# Mutating an antibody Fv against bacterial ferredoxin

Target, bacterial ferredoxin: MTEQKWQITVDREQCLGSGMCVGMAPEHFTLVDGRSSPIADTVAPDEFVVDAAESCPIEAIRVLAADTGEVIAPGP

Starting binder, with VH and VL each numbered sequentially: VH: QVQLVQSGAEVKKPGASVKVSCKAFGYDITKYYYHWVRQAPGQGLEWVGWIRPQGGIINYAQKFQGRVTMTRDTSISTAYMELSRLRSDDTAVYYCARMKYFKDGDDIWGQGTMVTVSS VL: DIQMTQSPSSVSASVGDRVTIACRASESIFNHLNWYQQRPGKAPQLLIYAASNLKSGVPSRFSGSGSGTDFTLTINSLQPEDFATYYCQQGATLRFTFGGGTKLEIK

A model of the two together, with the target as the first chain:
């Protein structure tokens, strides 16, 4: 069986430290030095990770399919 | 097919509490965020808060901190909003909504629940 | 919380007119601005998300523009069914806020 995994990155220090992603998906994000950071950078697919990435106002969070590099979130 | 159905109108006295229910049909509520938005007669929309049913995660508007409680029962696909220490200016239609920001535009709104607070 | 200021509070226009509604945020919300339409006696409905994207099924006469703090909803060639109140809403923070609304009356 093929295990689908997603890779989470927080790109550059563009996050405003608002706590949006931590507030929406606390099982996946935490604040490190006032900036969003993934708790684990490779995870099983979880729609709440997509919701956090899509809700980031500066698109600081990217979610990729680990096997293909396809952008899962945010969308265009 | 997909809809939110809210509990019926309520008439309450000042100082009482009200609990409004919002039952989801046609999808799994554990995958979404649910918002409560109210509208006093002749007034604009006012966001009350949201709940994520999976995990029971909540965020309330500052104005309602300490008076509002949002809960859910995933076994019956239902979200709840309870507002305590009611006063006359809480008279409003209360909407529940699956209100989304991102590009799919998949907002779904309940029909609204009129709550009237009068002495 | 982020304050959202809508203008005008009401507008009266004729069928076929172009109507423009403004929304201003108290601090940058980037493109995280939604527009809702609410017809009398009905729940609100999303029209535009992320400042400029039309929700599926929304007529192309509706358009949104802006980023940062200044946003605009435009209705080209106004139709009788566009009689409604329009709200902007910011989704850049965990605590959403709505603008005060703009009531559109069609002569």
């Amino acid at each position: 069986m093929t295990e689908q995994k997603w890779q989470i990155t927080v790109d550059r220090e563009q996050c405003l430290g608002s706590g949006m992603c931590v507030g929406m998906a606390p099982e996946h994000f935490t604040l490190v030095d006032g900036r969003s950071s993934p708790i684990a950078d490779t995870v099983a697919p979880d729609e709440f990770v997509v919701d956090a990435a899509e809700s980031c106002p500066i698109e600081a969070i990217r979610v990729l399919a680990a096997d293909t590099g396809e952008v899962i979130a945010p969308g265009p | 097919q997909v809809q939110l159905v809210q509990s019926g109108a309520e008439v309450k006295k000042p100082g009482a509490s009200v609990k409004v229910s919002c039952k989801a049909f046609g999808y799994d509520i554990t995958k979404y965020y649910y918002h409560w938005v109210r509208q006093a007669p002749g007034q604009g929309l006012e966001w009350v808060g949201w709940i994520r049913p999976q995990g029971g995660i909540i965020n309330y508007a500052q104005k309602f901190q300490g008076r509002v409680t949002m809960t859910r029962d995933t076994s019956i696909s239902t979200a709840y909003m309870e507002l305590s220490r009611l006063r006359s200016d809480d008279t409003a239609v209360y909407y529940c909504a699956r209100m989304k920001y991102f590009k799919d535009g998949d907002d779904i709104w309940g029909q609204g629940t009129m709550v009237t607070v009068s002495s | 919380d982020i304050q959202m200021t809508q203008s005008p509070s009401s507008v009266s226009a004729s069928v076929g007119d172009r109507v423009t509604i403004a929304c201003r945020a108290s601090e940058s919300i980037f493109n995280h601005l939604n527009w809702y339409q609410q017809r009398p006696g009905k729940a609100p409905q999303l029209l535009i998300y992320a400042a400029s994207n039309l929700k599926s099924g929304v007529p192309s006469r509706f358009s949104g523009s802006g980023s940062g703090t200044d946003f605009t909803l435009t209705i080209n060639s106004l139709q009788p069914e566009d009689f409604a109140t329009y709200y902007c809403q910011q989704g850049a923070t965990l605590r959403f806020t709505f603008g005060g609304g703009t009531k559109l009356e069609i002569k």

All structures and binding effects described here are computed predictions, not laboratory measurements.

## Step 1: VH F102→W, VL H32→R

VH F102 rests against target E54, and VL H32 against target S55 and P57. Can these mutations be regarded as beneficial?

Result: Yes, predicted binding improves, making this the running best. VH W102 contacts target S55. VL R32 keeps the target P57 contact and hydrogen-bonds to the backbone of E54, S55 and C56. Arginine's long reach plausibly suits these carbonyls at a helix end, though either mutation could contribute.

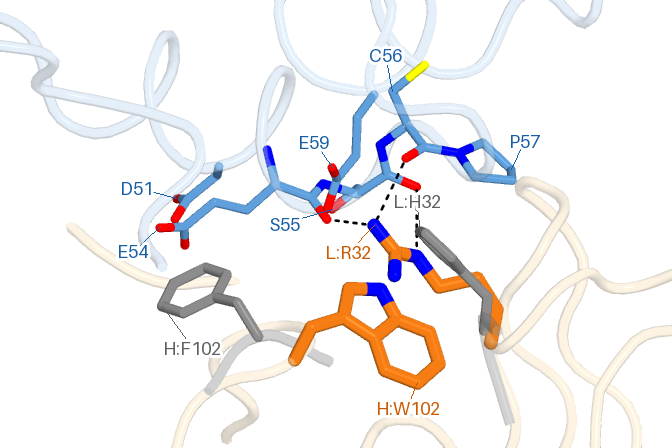
VL H32→R and VH F102→W near target E54 to P57, with old side chains gray, new ones orange and target residues blue. In every panel, a dashed line is a polar contact in that particular model; only those that persist from model to model count as bonds in the text.

## Step 2: VH R52→Y, VH I57→H, VL R32→K

VH R52 hydrogen-bonds to the target's M24 backbone, forms a salt bridge with E27 and touches F48. VH I57 meets target P26, while VL R32 holds the helix end. Which direction does binding move?

Result: Sharply downward in the prediction, with no reliable binding arrangement. Losing either arginine's polar bonds could be responsible.

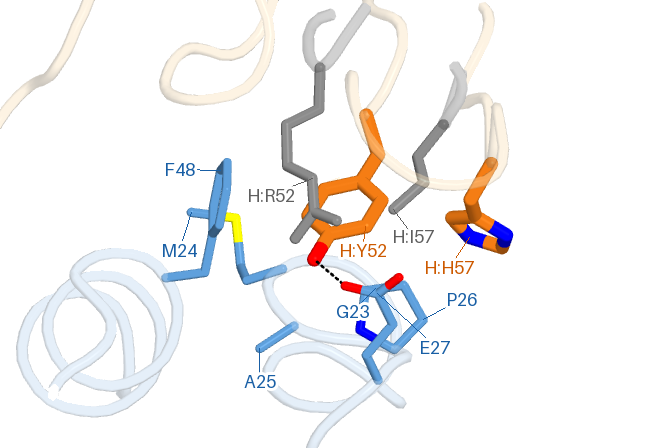
VH R52→Y and VH I57→H near target M24, P26, E27 and F48.

## Step 3: VH M99→I, VH Y101→N

VH M99 has no stable target contact, and VH Y101 only grazes target M20, E54 and S55. What would you expect?

Result: Expect roughly unchanged binding, so the running best stays. Neither new residue steadily engages the target. VH D104 comes near the like-charged target E54, and VL R32 loses its bond to target S55.

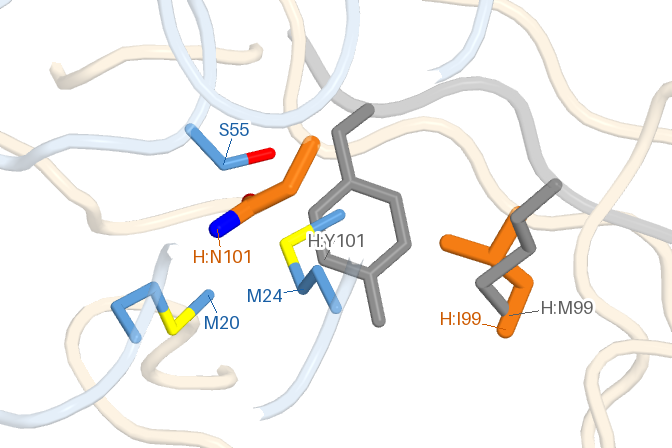
VH Y101→N and VH M99→I with target M20, M24 and S55.

## Step 4: VH R52→K, VL T93→F, VL L94→T

VH R52 bonds to target M24 and E27. VL T93 brushes target M20, and VL L94 lies against target M20 and G23. What consequence do you predict?

Result: Probably much weaker engagement, and no dependable complex emerges. Lysine keeps the charge but may miss arginine's hydrogen-bond geometry, although the VL mutations could also be responsible.

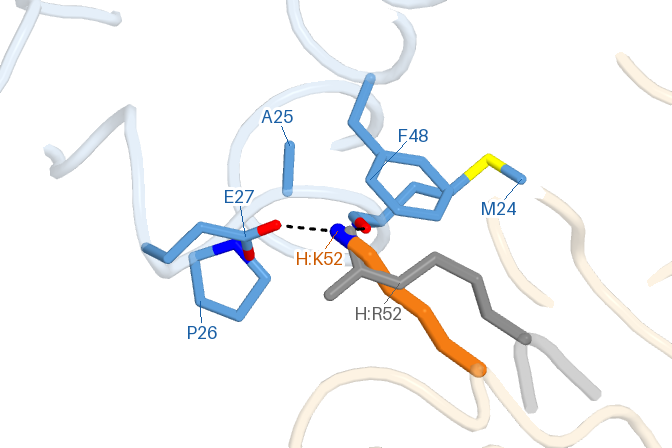
VH R52→K near target M24, E27 and F48.

## Step 5: VH R52→V, VH N59→T, VL L94→T

VH R52 links target M24, E27 and F48, VH N59 skims target G23, and VL L94 covers target M20 and G23. Are these smaller side chains beneficial?

Result: No, they are predicted to be strongly detrimental. VH V52 touches target G23 and M24, VH T59 has no stable contact, and VL T94 retains only target M20. VH Y33, W50 and P53 gain contacts, apparently too little to offset the lost polar bonds and packing.

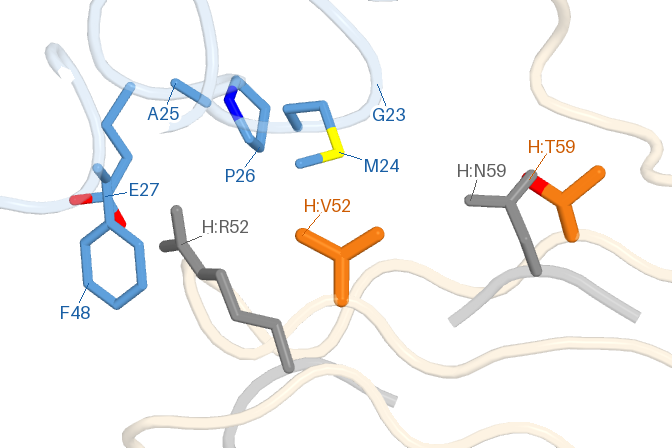
VH R52→V and VH N59→T near target G23, M24 and E27.

## Step 6: VH Y101→N, VH D106→F, VL G91→S

VH Y101 grazes target M20, E54 and S55, VL G91 grazes target M20, and VH D106 has no lasting contact. Which way does binding move?

Result: Upward in the model, giving a new running best. VH N101 now hydrogen-bonds to target D51. VH K31 gains a salt bridge with target E47 and VH W102 reaches target M20, while VH Y33 leaves target D51. The same asparagine made no such bond in step 3, so its value may depend on the accompanying mutations.

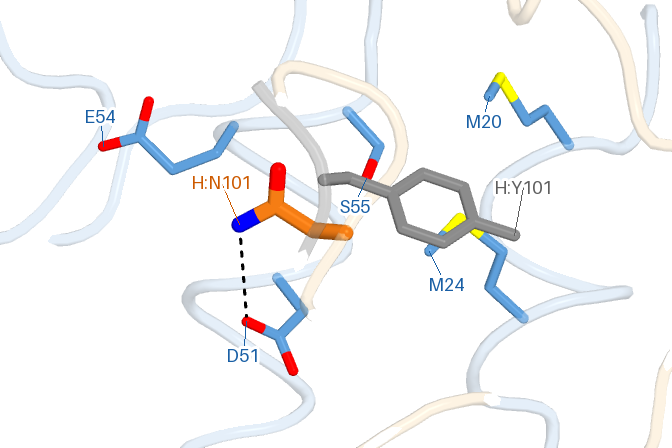
VH Y101→N near target D51, E54 and S55.

## Step 7: VL A92→L, VL R95→H

VL A92 lightly touches target M20 and P57, while VL R95 has no steady contact. What should you expect?

Result: Expect weaker binding. VL L92 presses against target P57, VL F30 gains target L16, and VL H95 stays disengaged. These contacts do not explain the decline.

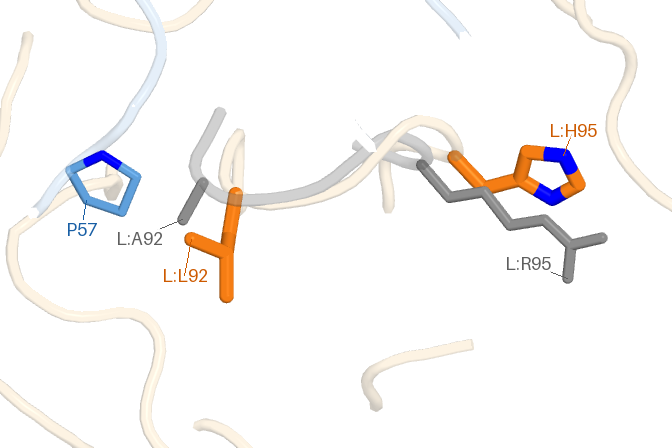
VL A92→L and VL R95→H with target P57.

## Step 8: VH Y33→F, VH N101→D, VL T93→Y

VH Y33 sits against target M24 and F48 and hydrogen-bonds to the M24 backbone. VH N101 bonds to target D51, and VL T93 brushes target M20. What follows for engagement?

Result: A large predicted loss, with no trustworthy placement of the binder. Phenylalanine lacks the bonding hydroxyl, and aspartate may repel target D51, but neither effect is isolated.

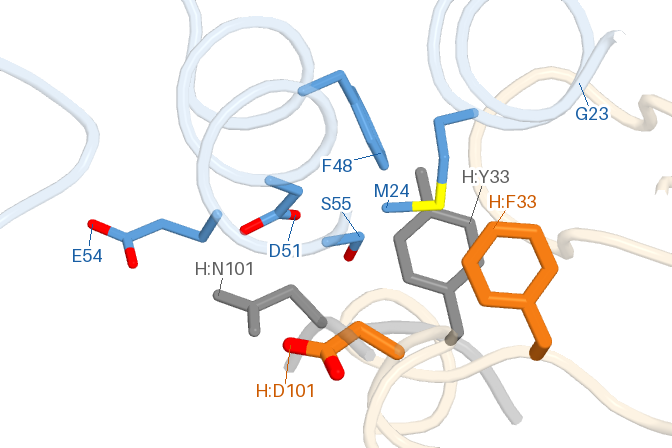
VH Y33→F and VH N101→D near target M24, F48 and D51.

## Step 9: VH I29→F, VH M99→I

Neither original residue makes steady contact with the target. Can replacing them be beneficial?

Result: Yes, modelled binding improves, and both mutations join the running best. The new residues also lack steady contacts, so the interface offers no explanation. An effect on loop shape is possible, though VH M99→I was also part of the neutral step 3.

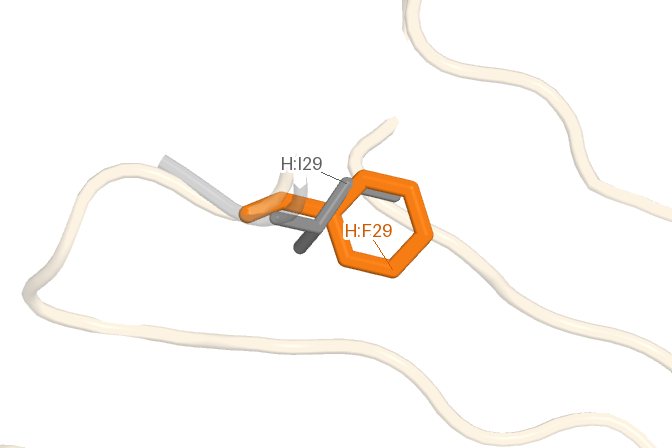
VH I29→F, with no target residue close enough to draw.

## Step 10: VH Y33→A, VH K100→L, VL F30→L

VH Y33 engages target M24 and F48, VH K100 forms salt bridges with target E47 and D51, and VL F30 lies on target P57 and I58. Where does binding go?

Result: Steeply downward, the model predicts, leaving the bound arrangement uncertain. Removing aromatic packing and a complementary charge together probably weakens several parts of the interface.

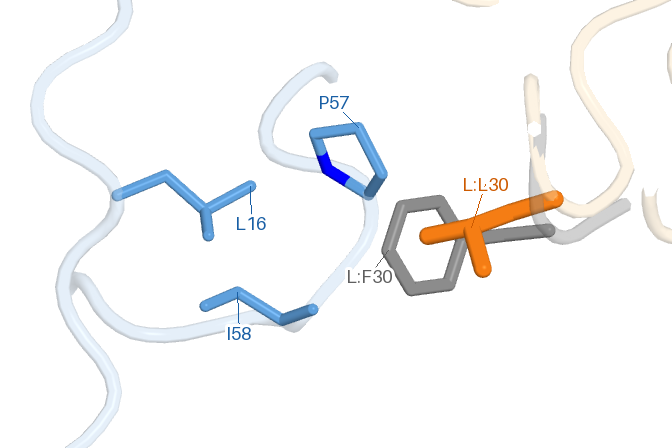
VL F30→L near target L16, P57 and I58.

## Step 11: VH Y33→F, VH N101→T

VH Y33 hydrogen-bonds to the target's M24 backbone, and VH N101 to target D51. What would you expect from this pair?

Result: Expect weaker binding. VH F33 still rests on target M24 and F48, and VH T101 touches target D51 and E54, but neither forms a hydrogen bond. Packing alone seems an inadequate substitute.

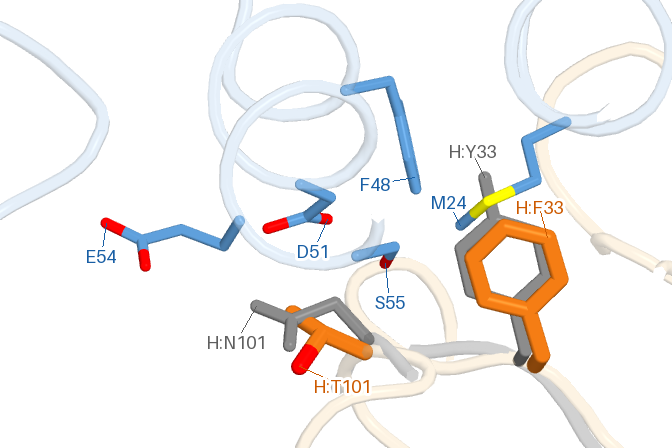
VH N101→T and VH Y33→F near target M24, F48 and D51.

## Step 12: VH I58→T, VH I99→L, VH N101→F

Of these residues, only VH N101 steadily contacts the target, at D51. What is your prediction?

Result: Much weaker computed engagement. VH F101 spreads over target V50, D51 and E54 without the hydrogen bond, and the other new residues remain disengaged. VH Y33 shifts from target F48 to D51, and VL R32 loses its bond to target E54. The bulky ring may disturb its neighbours on this acidic surface.

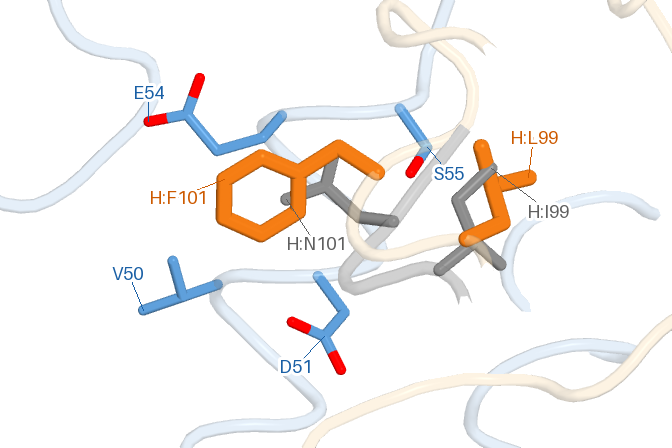
VH N101→F and VH I99→L with target V50, D51 and E54.

## Step 13: VH R52→Y, VL L94→Y

VH R52 bonds to target M24 and E27, and VL L94 fits against target M20 and G23. Do tyrosines help here?

Result: No, predicted binding is far poorer, and no convincing complex forms. Tyrosine cannot replace arginine's salt bridge and may be too large for the leucine's site.

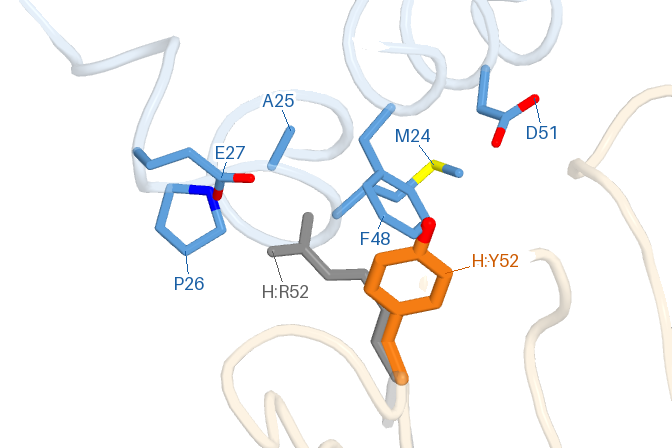
VH R52→Y laid onto the earlier design's pose, near target M24, E27 and F48.

## Step 14: VH K103→N, VL A92→V

VH K103 forms a salt bridge with target E54, and VL A92 skims target M20 and P57. Which direction does binding take?

Result: Predicted binding stays about flat, and neither mutation is kept. VH N103 only grazes target E54 and S55, while VL V92 settles against target P57. The salt bridge may be dispensable, or the new packing may offset its loss.

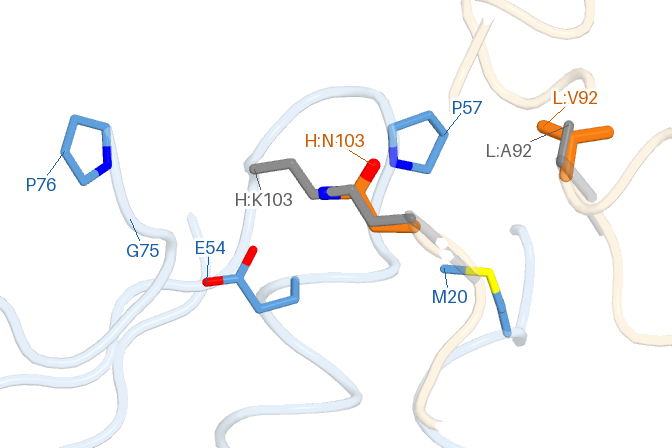
VH K103→N and VL A92→V near target M20, E54 and P57.

## Step 15: VH Y33→W, VH R52→V

Both original residues bond to the target's M24 backbone and touch F48, and VH R52 also pairs with target E27. What do you expect?

Result: Expect far weaker binding, with no reliable fit. Disrupting their shared hold on the backbone is a plausible cause.

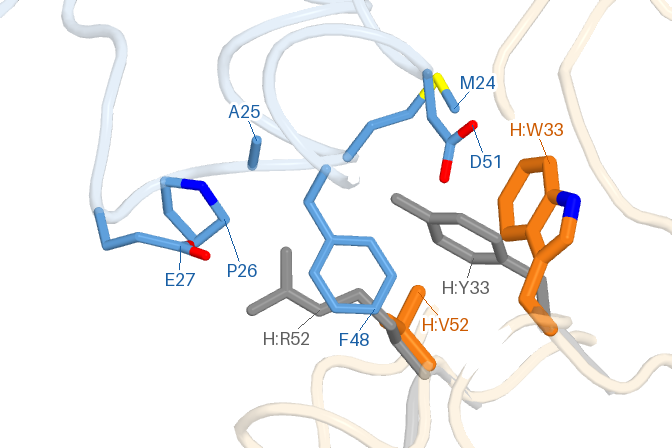
VH Y33→W and VH R52→V laid onto the earlier design's pose, near target M24, E27 and F48.

## Step 16: VH Q54→R, VH K100→R

VH Q54 leans on target F48, and VH K100 pairs with target E47 and D51. What is the consequence for engagement?

Result: It is predicted to weaken. VH R54 keeps target F48 and adds salt bridges to E27 and D46, while VH R100 preserves the lysine's pairings. The contacts leave the loss unexplained.

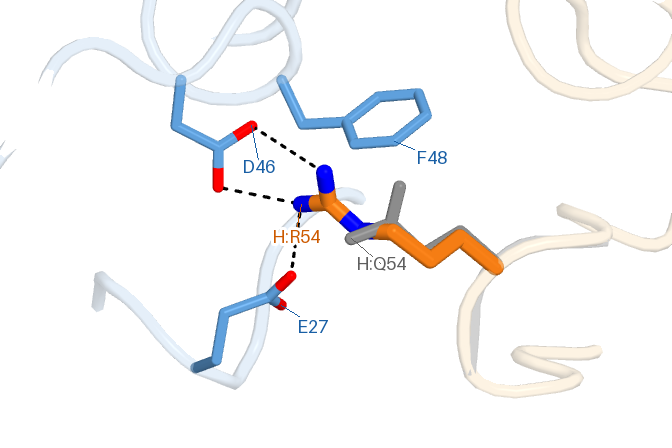
VH Q54→R near target E27, D46 and F48.

## Step 17: VH R52→Y, VL F30→R

VH R52 engages target M24, E27 and F48, while VL F30 covers target P57 and I58. Is this exchange beneficial?

Result: No, it is modelled as highly detrimental, with the binder's placement unresolved. It probably sacrifices a salt bridge while putting a charge against a nonpolar patch.

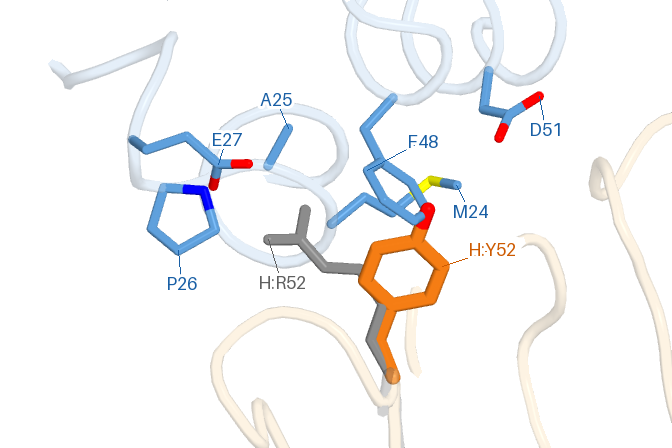
VH R52→Y laid onto the earlier design's pose, beside target M24, E27 and F48.

## Which design is best overall?

The design from step 9 is predicted to bind far better than the start, with a confidently modelled interface. It carries VH I29→F, M99→I, Y101→N, F102→W and D106→F, plus VL H32→R and G91→S.

Final sequence: VH: QVQLVQSGAEVKKPGASVKVSCKAFGYDFTKYYYHWVRQAPGQGLEWVGWIRPQGGIINYAQKFQGRVTMTRDTSISTAYMELSRLRSDDTAVYYCARIKNWKDGFDIWGQGTMVTVSS VL: DIQMTQSPSSVSASVGDRVTIACRASESIFNRLNWYQQRPGKAPQLLIYAASNLKSGVPSRFSGSGSGTDFTLTINSLQPEDFATYYCQQSATLRFTFGGGTKLEIK

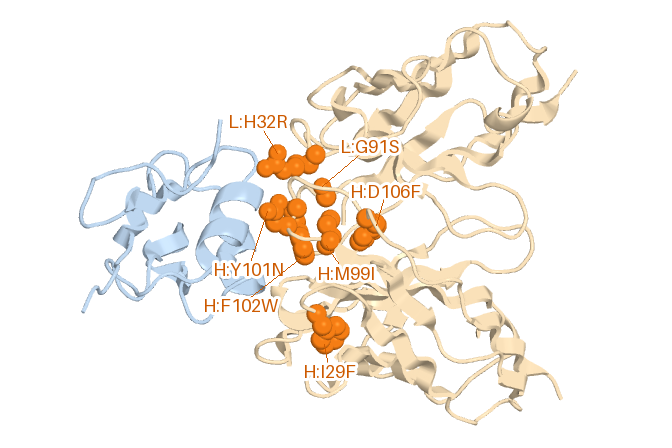
The whole final complex, with the target pale blue, the binder pale orange and side chains that differ from the start as orange spheres.

## What does this target want from a binder?

The predictions favor hydrogen-bond donors that reach the target's backbone: tyrosine at VH 33 and arginine at VH 52 for target M24, and arginine at VL 32 for target E54 to C56. Along the acidic helix, the favored design places VH K31 at target E47, VH K100 at target E47 and D51, and the small, neutral VH N101 at target D51.

Nonpolar patches take hydrophobic partners. VH W102 covers target M20 and M24, VL L94 covers target M20 and G23, VH I57 meets target P26, and VL F30 lies on target P57 and I58.

The predictions disfavor every tested combination that replaces VH Y33, VH R52, VL F30 or VL L94, or that swaps VH N101 for aspartate, threonine or phenylalanine. Because mutations come in groups, their individual shares remain uncertain. Extra packing or salt bridges do not by themselves ensure better predicted binding, so the safer course is to preserve the backbone hydrogen bonds and the hydrophobic contacts around them.